# Reshaping an antibody interface on ribosomal silencing factor RsfS

The starting antibody Fv covered a mixed surface of ribosomal silencing factor RsfS: a helical stretch rich in aromatic side chains, strands bearing both hydrophobic and acidic residues, and neighbouring loops.

Target sequence: MKGKNDLELEKEVSSIVNIIEDKKGQDIKVYDMRGRSPFFDYSILCTGSSSRNIEAIASDIKKSLTNIRNVEGLEECNWVLIDGGDIIVSVFSKDAREYYQLDAFYSGVNGNQTEEEID

Starting design: VH: QITLKESGPTLVKPTQTLTLTCSFSGFSLDTDRVAVGWIRQPPGKALEWLALIYSFDKTVHTTSLKTRLTISKDTSKNQVVLTMTNMDPVDTATYYCARSPLLPSGLPRIFDIWGQGTTVTVSS VL: ELVLTQPPSVSAAPGQKVTISCSGSSSKIGLMLVSWYQQLPGTAPKLLIYDNKKRPSGIPDRFSGSKSGTSATLGITGLQTGDEADYYCGTSGGYDYPGVFGGGTELTVL

Co-folded model of the target and the binder:
């Protein structure tokens, strides 16, 4: 049985984006990975301005998500990864976002198993 | 139990193409959140990452060797294949394949299980 | 390009403590998740530490990891002759690569 329907997912994504905006998170990107990843449906990235801002954003997202499997990175606040199952949220410092290049990763990911990549 | 094993020629002449196969068991490079990578180690030298292939068909290659490397998988056989063109004596090394569990984000984290390695000598 | 620098060798007597450092070519090592691998003579590398300080199942707690500012450290207490090996630090990678390895440190137990 599939998880949430598309409308429910999109509402949850919008709620998370609103939380990030309310906490002054920057450079919000929503990546729809349905049909492109077998492991989750959406990945949401944002940048916090300070460790306190990153913690605040992460805390409010944790209260909003309906199915949190794990949260990593709160100790260092460079990359807080919130695993919500179908929705993955990453709250980065600016420097960590540039290092990990998840924006490029999600922009380049193809859902086909057999296709080569231009490396 | 998870295992990986490298196979291929032990001696290659300069300019030839090397093809190595990683045969694995205990996980699926089709359905599991994993990747398989290749790492080499020249005699007496450090580990050097070469390439990675994800369960979701993305491939990544070290920049310095990108034009020489091809990595592919055959999930029905539980195999990953590395091809390296235009071999040179400096490419003499032990070649390892290894499994990388992926973070929920999809990025690789570490290499948790390694094959025993296969030594390839490039000499005329 | 990120380079991880380790001392080429360290030594200590059985029962003693040793530390092995891993320094980034830039201050960005603080952004990274550091791993450590042990390579016994003639064998494949084995994961000792991941995510800076976590131990996989089966790794004894006399192996420890830490990260501070611009460097990471592997600590080994209660040295045994079987700990004689090469030790490599590594990073968790980004989009274009799974990470980079340090140059390795040869540990001799005297």
């Amino acid at each position: 049985m599939k998880g949430k329907n598309d409308l429910e997912l999109e509402k949850e994504v919008s709620s998370i984006v609103n939380i990030i905006e309310d906490k002054k998170g920057q450079d919000i990107k929503v990546y729809d990975m349905r049909g492109r990843s077998p492991f989750f449906d959406y990945s949401i990235l944002c940048t916090g301005s300070s460790s306190r801002n990153i913690e605040a954003i992460a805390s409010d997202i944790k209260k909003s998500l309906t199915n949190i499997r794990n949260v990593e990175g709160l100790e260092e606040c460079n990359w807080v990864l919130i695993d919500g199952g179908d929705i993955i949220v990453s709250v980065f410092s600016k420097d960590a976002r540039e290092y990990y290049q998840l924006d490029a990763f999600y922009s380049g990911v193809n859902g086909n198993q057999t296709e080569e990549e231009i490396d | 139990q998870i295992t990986l094993k490298e196979s291929g020629p032990t001696l290659v002449k300069p300019t030839q193409t090397l093809t190595l196969t990683c045969s694995f068991s205990g996980f699926s490079l089709d359905t599991d959140r994993v990747a398989v990578g290749w790492i080499r180690q020249p005699p007496g030298k450090a580990l050097e990452w070469l390439a990675l292939i994800y369960s979701f068909d993305k491939t990544v290659h070290t920049t310095s060797l990108k034009t020489r490397l091809t990595i592919s998988k055959d999930t029905s056989k539980n195999q990953v294949v590395l091809t390296m063109t235009n071999m040179d004596p400096v490419d003499t090394a032990t070649y390892y394949c290894a499994r990388s569990p992926l973070l929920p984000s999809g990025l690789p984290r570490i290499f948790d299980i390694w094959g025993q390695g296969t030594t390839v000598t490039v000499s005329s | 390009e990120l380079v991880l620098t380790q001392p080429p060798s360290v030594s200590a007597a059985p029962g003693q403590k040793v530390t092995i450092s891993c320094s980034g070519s830039s201050s960005k090592i603080g952004l990274m998740l550091v791993s450590w691998y042990q390579q016994l003579p003639g064998t494949a590398p084995k994961l000792l530490i991941y995510d800076n300080k976590k131990r996989p199942s089966g790794i004894p707690d006399r192996f420890s990891g830490s990260k501070s500012g611009t460097s990471a450290t592997l600590g080994i207490t209660g040295l045994q002759t079987g700990d004689e090996a090469d030790y490599y630090c590594g990073t968790s990678g980004g989009y274009d690569y799974p990470g980079v390895f340090g140059g390795g440190t040869e540990l001799t137990v005297l």

All structures and effects described here came from computational assessment of the interface, with nothing measured experimentally. Numbering is sequential along each chain. Antibody residues are marked heavy or light, and all others belong to RsfS.

## Alanine in place of heavy Tyr54, tyrosine in place of heavy Pro104

This design was predicted to bind far worse than the start. Heavy Pro104 had rested against Leu81 and Asp83, while heavy Tyr54 had no consistent partner. No reliable binding arrangement emerged, so contacts could not apportion the blame.

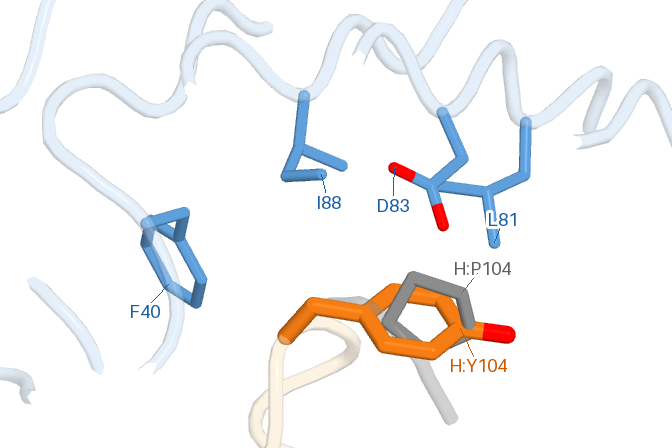
Tyrosine in place of heavy Pro104 near Leu81 and Asp83, with the old side chain gray, the new orange and target residues blue. Throughout, dashed lines are the polar contacts of just the one model drawn; a bond that most other predictions lack is treated as absent in the text.

## Tyrosine in place of heavy His61

Predicted binding was essentially unchanged. Neither side chain made lasting contact with RsfS, and the starting design remained the current lead.

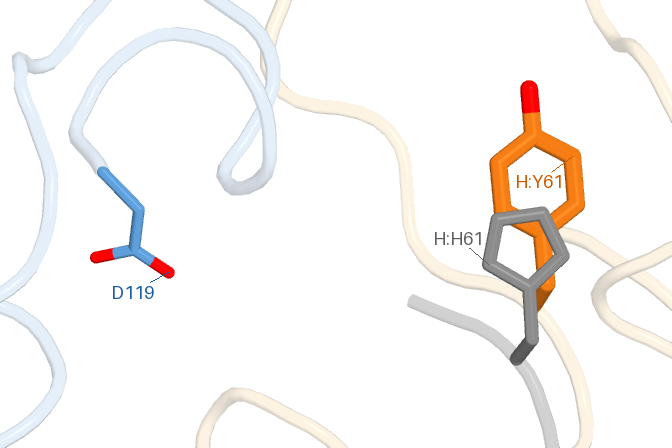
Tyrosine in place of heavy His61, with target Asp119.

## Tyrosine in place of heavy Ser105, alanine in place of light Gly30

The calculation disfavored this pair. Heavy Tyr105 lay against Trp79 and Leu81, but gave up the serine's Leu102 contact and backbone hydrogen bond to Tyr106. Light Ala30 lost the glycine's backbone bond to Asn78. Either loss could have mattered.

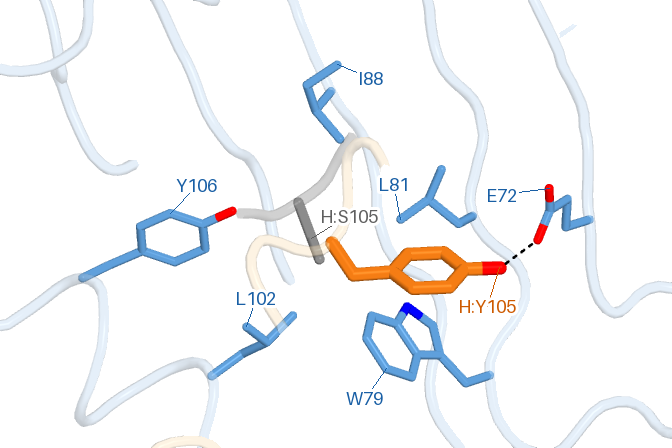
Tyrosine in place of heavy Ser105, with target Trp79, Leu81 and Tyr106.

## Threonine in place of light Gly30, phenylalanine in place of light Tyr95

These swaps were computed to be neutral. Light Thr30 preserved the backbone bond to Asn78. Light Phe95 kept Phe105 and reached Leu102, but lost Gln101, Ala104 and a backbone bond to Tyr100, apparently at little net cost.

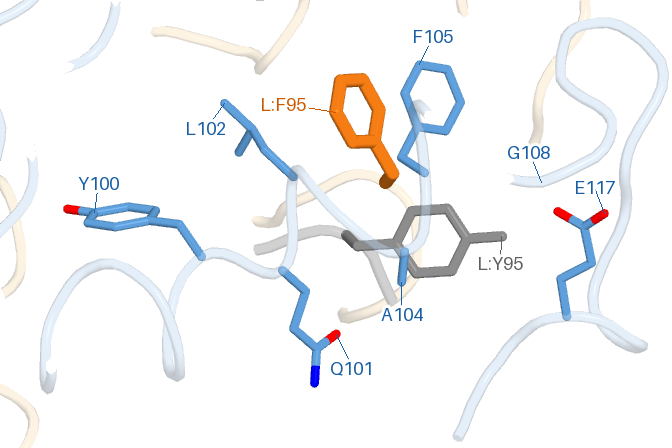
Phenylalanine in place of light Tyr95, with target Tyr100, Leu102 and Phe105.

## Aspartate in place of heavy Leu107, histidine in place of light Leu31

Together these were predicted to impair binding severely, and the complex could not be modelled with confidence. Heavy Leu107 had nestled among Trp79, Tyr100, Leu102 and Phe105, and light Leu31 against Asn78, Asp95 and Ala96. Burying a charge in the first, hydrophobic site was plausibly costly, though the histidine may have contributed.

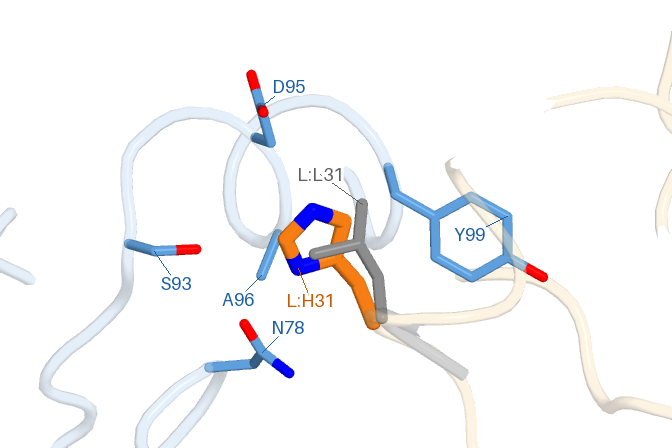
Histidine in place of light Leu31, laid onto the earlier pose, with target Asn78, Asp95 and Ala96.

## Arginine in place of heavy Pro104, glycine in place of heavy Ser105

The calculation showed no real preference. The antibody shifted, and heavy Arg104 formed a salt bridge with Glu72 and a hydrogen bond to the Trp79 backbone. However, heavy Arg109 lost its own Glu72 bridge, and heavy Gly105 only grazed the target, so gains and losses may have cancelled.

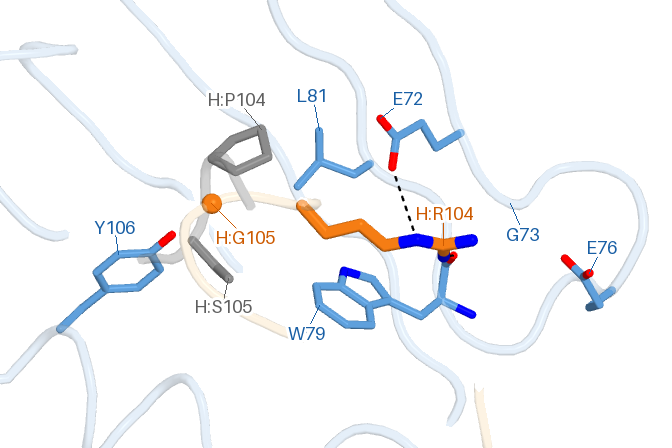
Arginine and glycine in place of heavy Pro104 and Ser105 near target Glu72 and Trp79, with the old binder laid onto the new pose.

## Threonine in place of heavy Asp30, valine in place of heavy Gly106

This design was predicted to bind worse. Heavy position 30 stayed out of contact. Heavy Val106 reached Phe40, Leu102, Phe105 and Tyr106, much more than glycine had, but heavy Ser105 lost its hold on Leu102 and Tyr106. The added bulk may have displaced its neighbour.

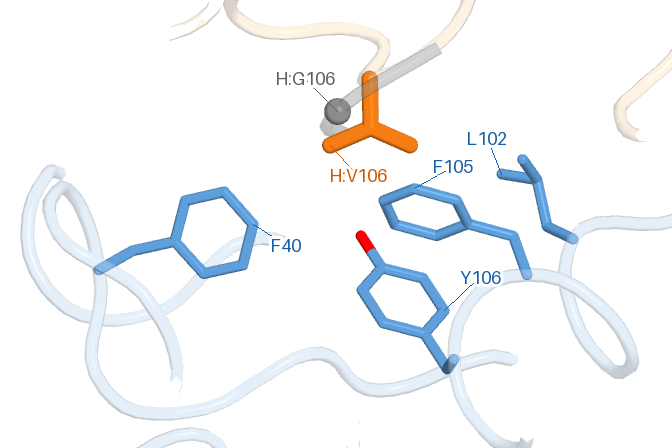
Valine in place of heavy Gly106, with target Phe40, Leu102, Phe105 and Tyr106.

## Glutamate in place of heavy Arg33, arginine in place of heavy Pro104

Computed binding hardly moved, leaving the start as the current lead. Heavy Glu33 lay against Phe39 as the arginine had. Heavy Arg104 turned the proline's Asp83 contact into a salt bridge but approached Arg69, whose like charge may have offset the gain.

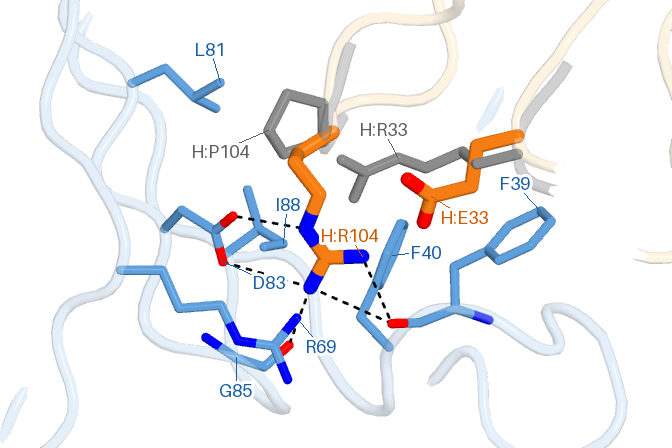
Glutamate and arginine in place of heavy Arg33 and Pro104, with target Phe39, Arg69 and Asp83.

## Tyrosine in place of heavy Lys58, asparagine in place of light Asp96

The pair was predicted to improve binding and became the current lead. Heavy Tyr58 kept the lysine's contact with Phe105 and added Val109, offering a ring to a hydrophobic surface. Light position 96 only brushed Gln101, before and after. This design alone could not divide the credit.

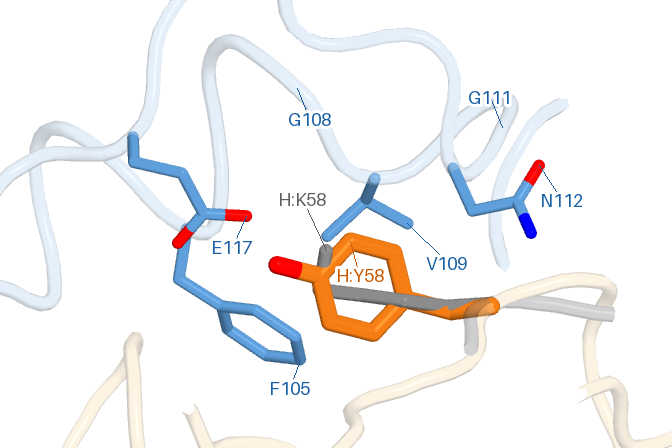
Tyrosine in place of heavy Lys58, with target Phe105 and Val109.

## Isoleucine in place of heavy Ser55, tryptophan in place of heavy Tyr58

The calculation favored this design, and both swaps were carried forward. Where serine had scarcely reached Phe39, heavy Ile55 engaged both Phe39 and Phe105, and neighbouring heavy Phe56 gained Met33 and Ser37. Heavy Trp58 retained Phe105 but not Val109.

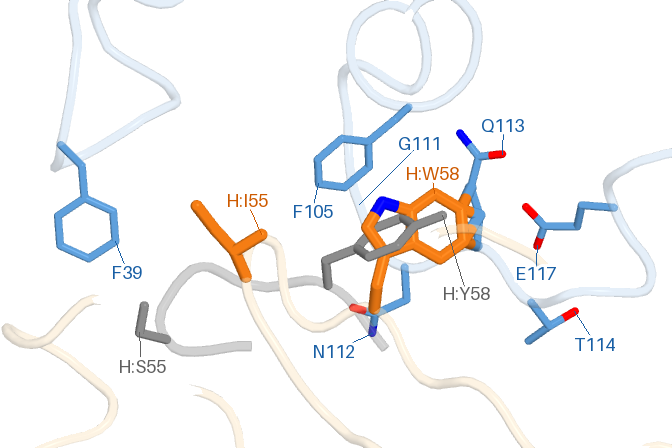
Isoleucine and tryptophan in place of heavy Ser55 and Tyr58, with target Phe39 and Phe105.

## Tyrosine in place of heavy Trp58

Predicted to bind better, this design became the current lead. Both rings met Phe105, but tyrosine also hydrogen-bonded to its backbone, a likely source of the advantage. The design now differed from the earlier heavy Tyr58 lead only by heavy Ile55, so the isoleucine was itself a predicted gain.

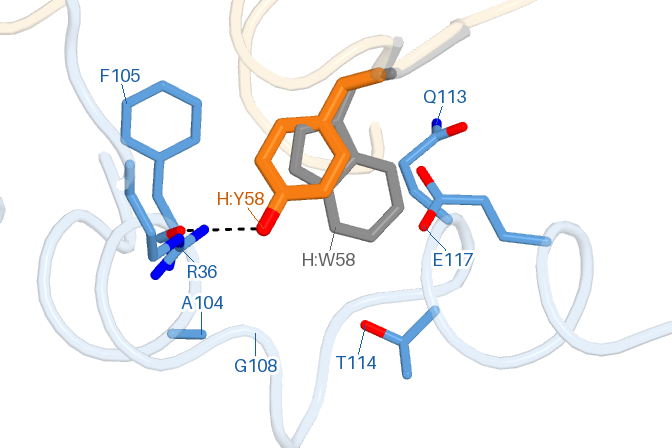
Tyrosine in place of heavy Trp58, with target Ala104 and Phe105.

## Leucine in place of heavy Arg33, isoleucine in place of heavy Thr59

This combination was computed to be unfavorable. Heavy Leu33 preserved the Phe39 contact, and heavy Ile59 just reached Gln113, where threonine had no regular partner. The contacts offered no clear explanation.

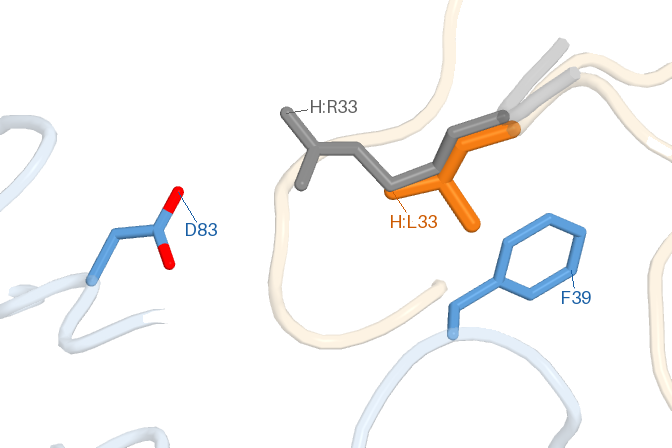
Leucine in place of heavy Arg33, with target Phe39 and Asp83.

## Threonine in place of heavy Ser105, glycine in place of heavy Leu107

The calculation strongly disfavored these swaps. Heavy Thr105 kept the serine's contacts and added Leu81, whereas heavy Gly107 abandoned Tyr100, Leu102 and Phe105. An emptied hydrophobic site was the likelier cause, although neither swap was tried alone.

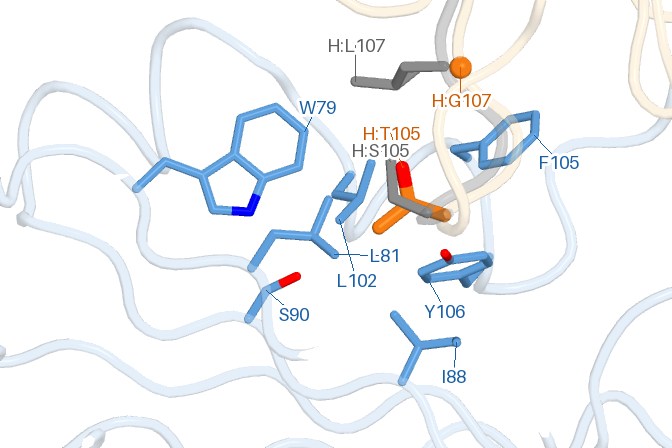
Threonine and glycine in place of heavy Ser105 and Leu107, with target Trp79, Leu102 and Phe105.

## Alanine in place of both heavy Ile55 and heavy Gly106

This design was predicted to bind much worse. Heavy Ala55 held Phe39 but no longer spanned to Phe105. Heavy Ala106 met Phe105 more fully than glycine had, yet, as with valine there, extra contact accompanied a poorer result. Both swaps may have contributed.

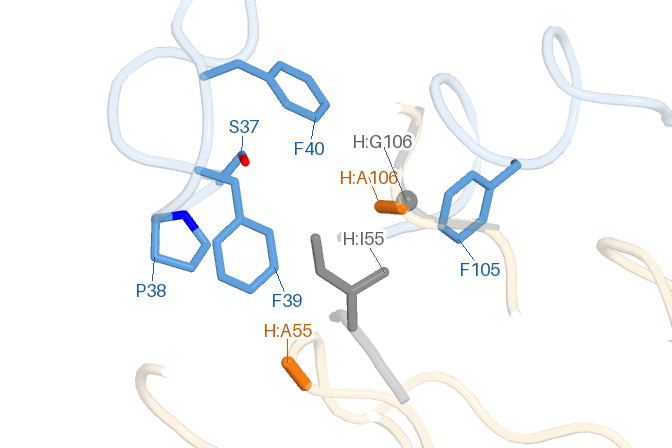
Alanines in place of heavy Ile55 and Gly106, with target Phe39 and Phe105.

## Aspartate in place of light Asn96

On its own, this reversal was predicted to impair binding, so asparagine stayed. The amide had skimmed Gln101, Asn110, Gly111 and Asn112, while aspartate skimmed only Gln101, and heavy Ile55 lost Phe105. Neutrality seemed preferable here, though such faint contacts left the mechanism uncertain.

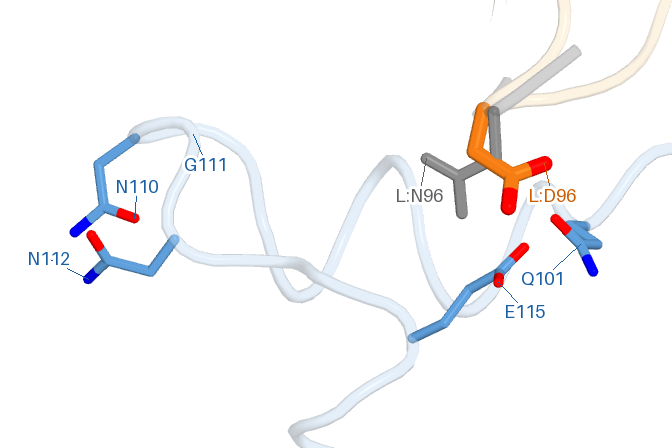
Aspartate in place of light Asn96, with target Gln101, Asn110 and Glu115.

## Isoleucine in place of heavy Phe56, phenylalanine in place of light Leu31

The pair was computed to be highly unfavorable. Heavy Phe56 had covered Met33, Arg36, Ser37 and Phe105, whereas isoleucine merely grazed Arg36 and Asn110. Light Phe31 kept the leucine's contacts and added Asn78, so suspicion fell mainly on the missing heavy-chain ring.

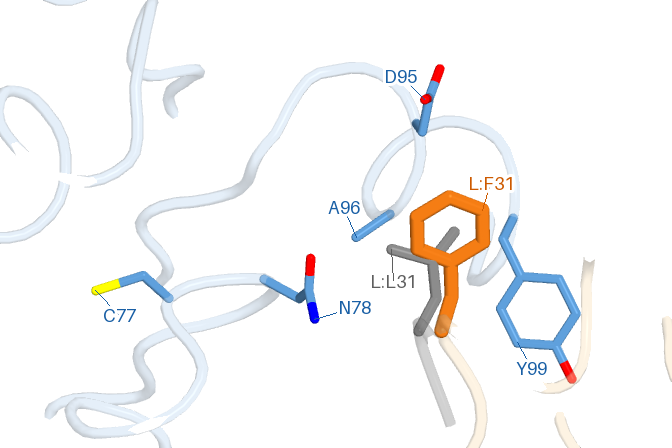
Phenylalanine in place of light Leu31, with target Asn78, Ala96 and Tyr99.

## Asparagine in place of heavy Tyr54, aspartate in place of heavy Leu103

Predicted binding stayed about level, and the current lead stood. The antibody shifted, heavy Asn54 lost the tyrosine's Phe105 contact, and heavy Asp103 kept Leu81 but not Trp79. Backbone hydrogen bonds gained from light Ser92 to Tyr99 and light Tyr95 to Tyr100 may have compensated.

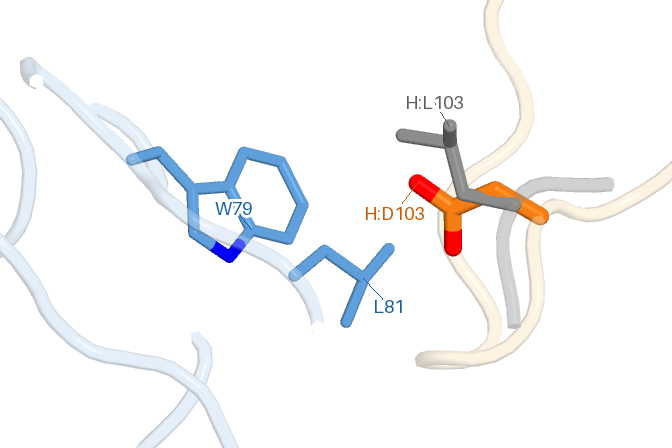
Aspartate in place of heavy Leu103, with target Trp79 and Leu81.

## The final design and what RsfS asks of a binder

The best design carried isoleucine in place of heavy Ser55, tyrosine in place of heavy Lys58 and asparagine in place of light Asp96. It was predicted to bind far better than the start, with a confidently modelled interface.

Final design: VH: QITLKESGPTLVKPTQTLTLTCSFSGFSLDTDRVAVGWIRQPPGKALEWLALIYIFDYTVHTTSLKTRLTISKDTSKNQVVLTMTNMDPVDTATYYCARSPLLPSGLPRIFDIWGQGTTVTVSS VL: ELVLTQPPSVSAAPGQKVTISCSGSSSKIGLMLVSWYQQLPGTAPKLLIYDNKKRPSGIPDRFSGSKSGTSATLGITGLQTGDEADYYCGTSGGYNYPGVFGGGTELTVL

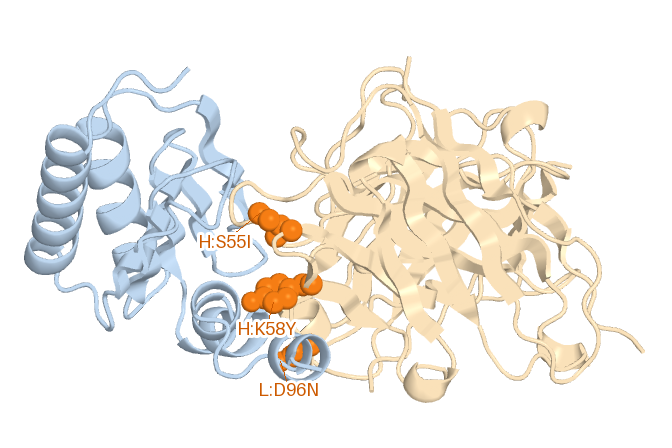
The whole final complex, with RsfS pale blue, the antibody pale orange and side chains that differ from the start as orange spheres.

The predictions favored surrounding Phe105 with hydrophobic side chains: isoleucine at heavy 55 bridging to Phe39, an aromatic ring at heavy 56, leucine at heavy 107, and tyrosine at heavy 58 adding a hydrogen bond to the target backbone. At the edge, they preferred neutral asparagine to aspartate at light 96. Around this core, heavy Ser105 bonded through its backbone to Tyr106, light Leu31 and light Met32 covered Tyr99, and heavy Arg109 and light Lys54 paired with Glu72.

The calculation disfavored designs that trimmed heavy Ile55, removed the ring at heavy 56, charged or emptied heavy 107, enlarged heavy Gly106, or put tyrosine at heavy 104 or 105. Those warnings all came from paired swaps, so they were less certain than the isolated preferences for heavy Ile55, heavy Tyr58 and light Asn96.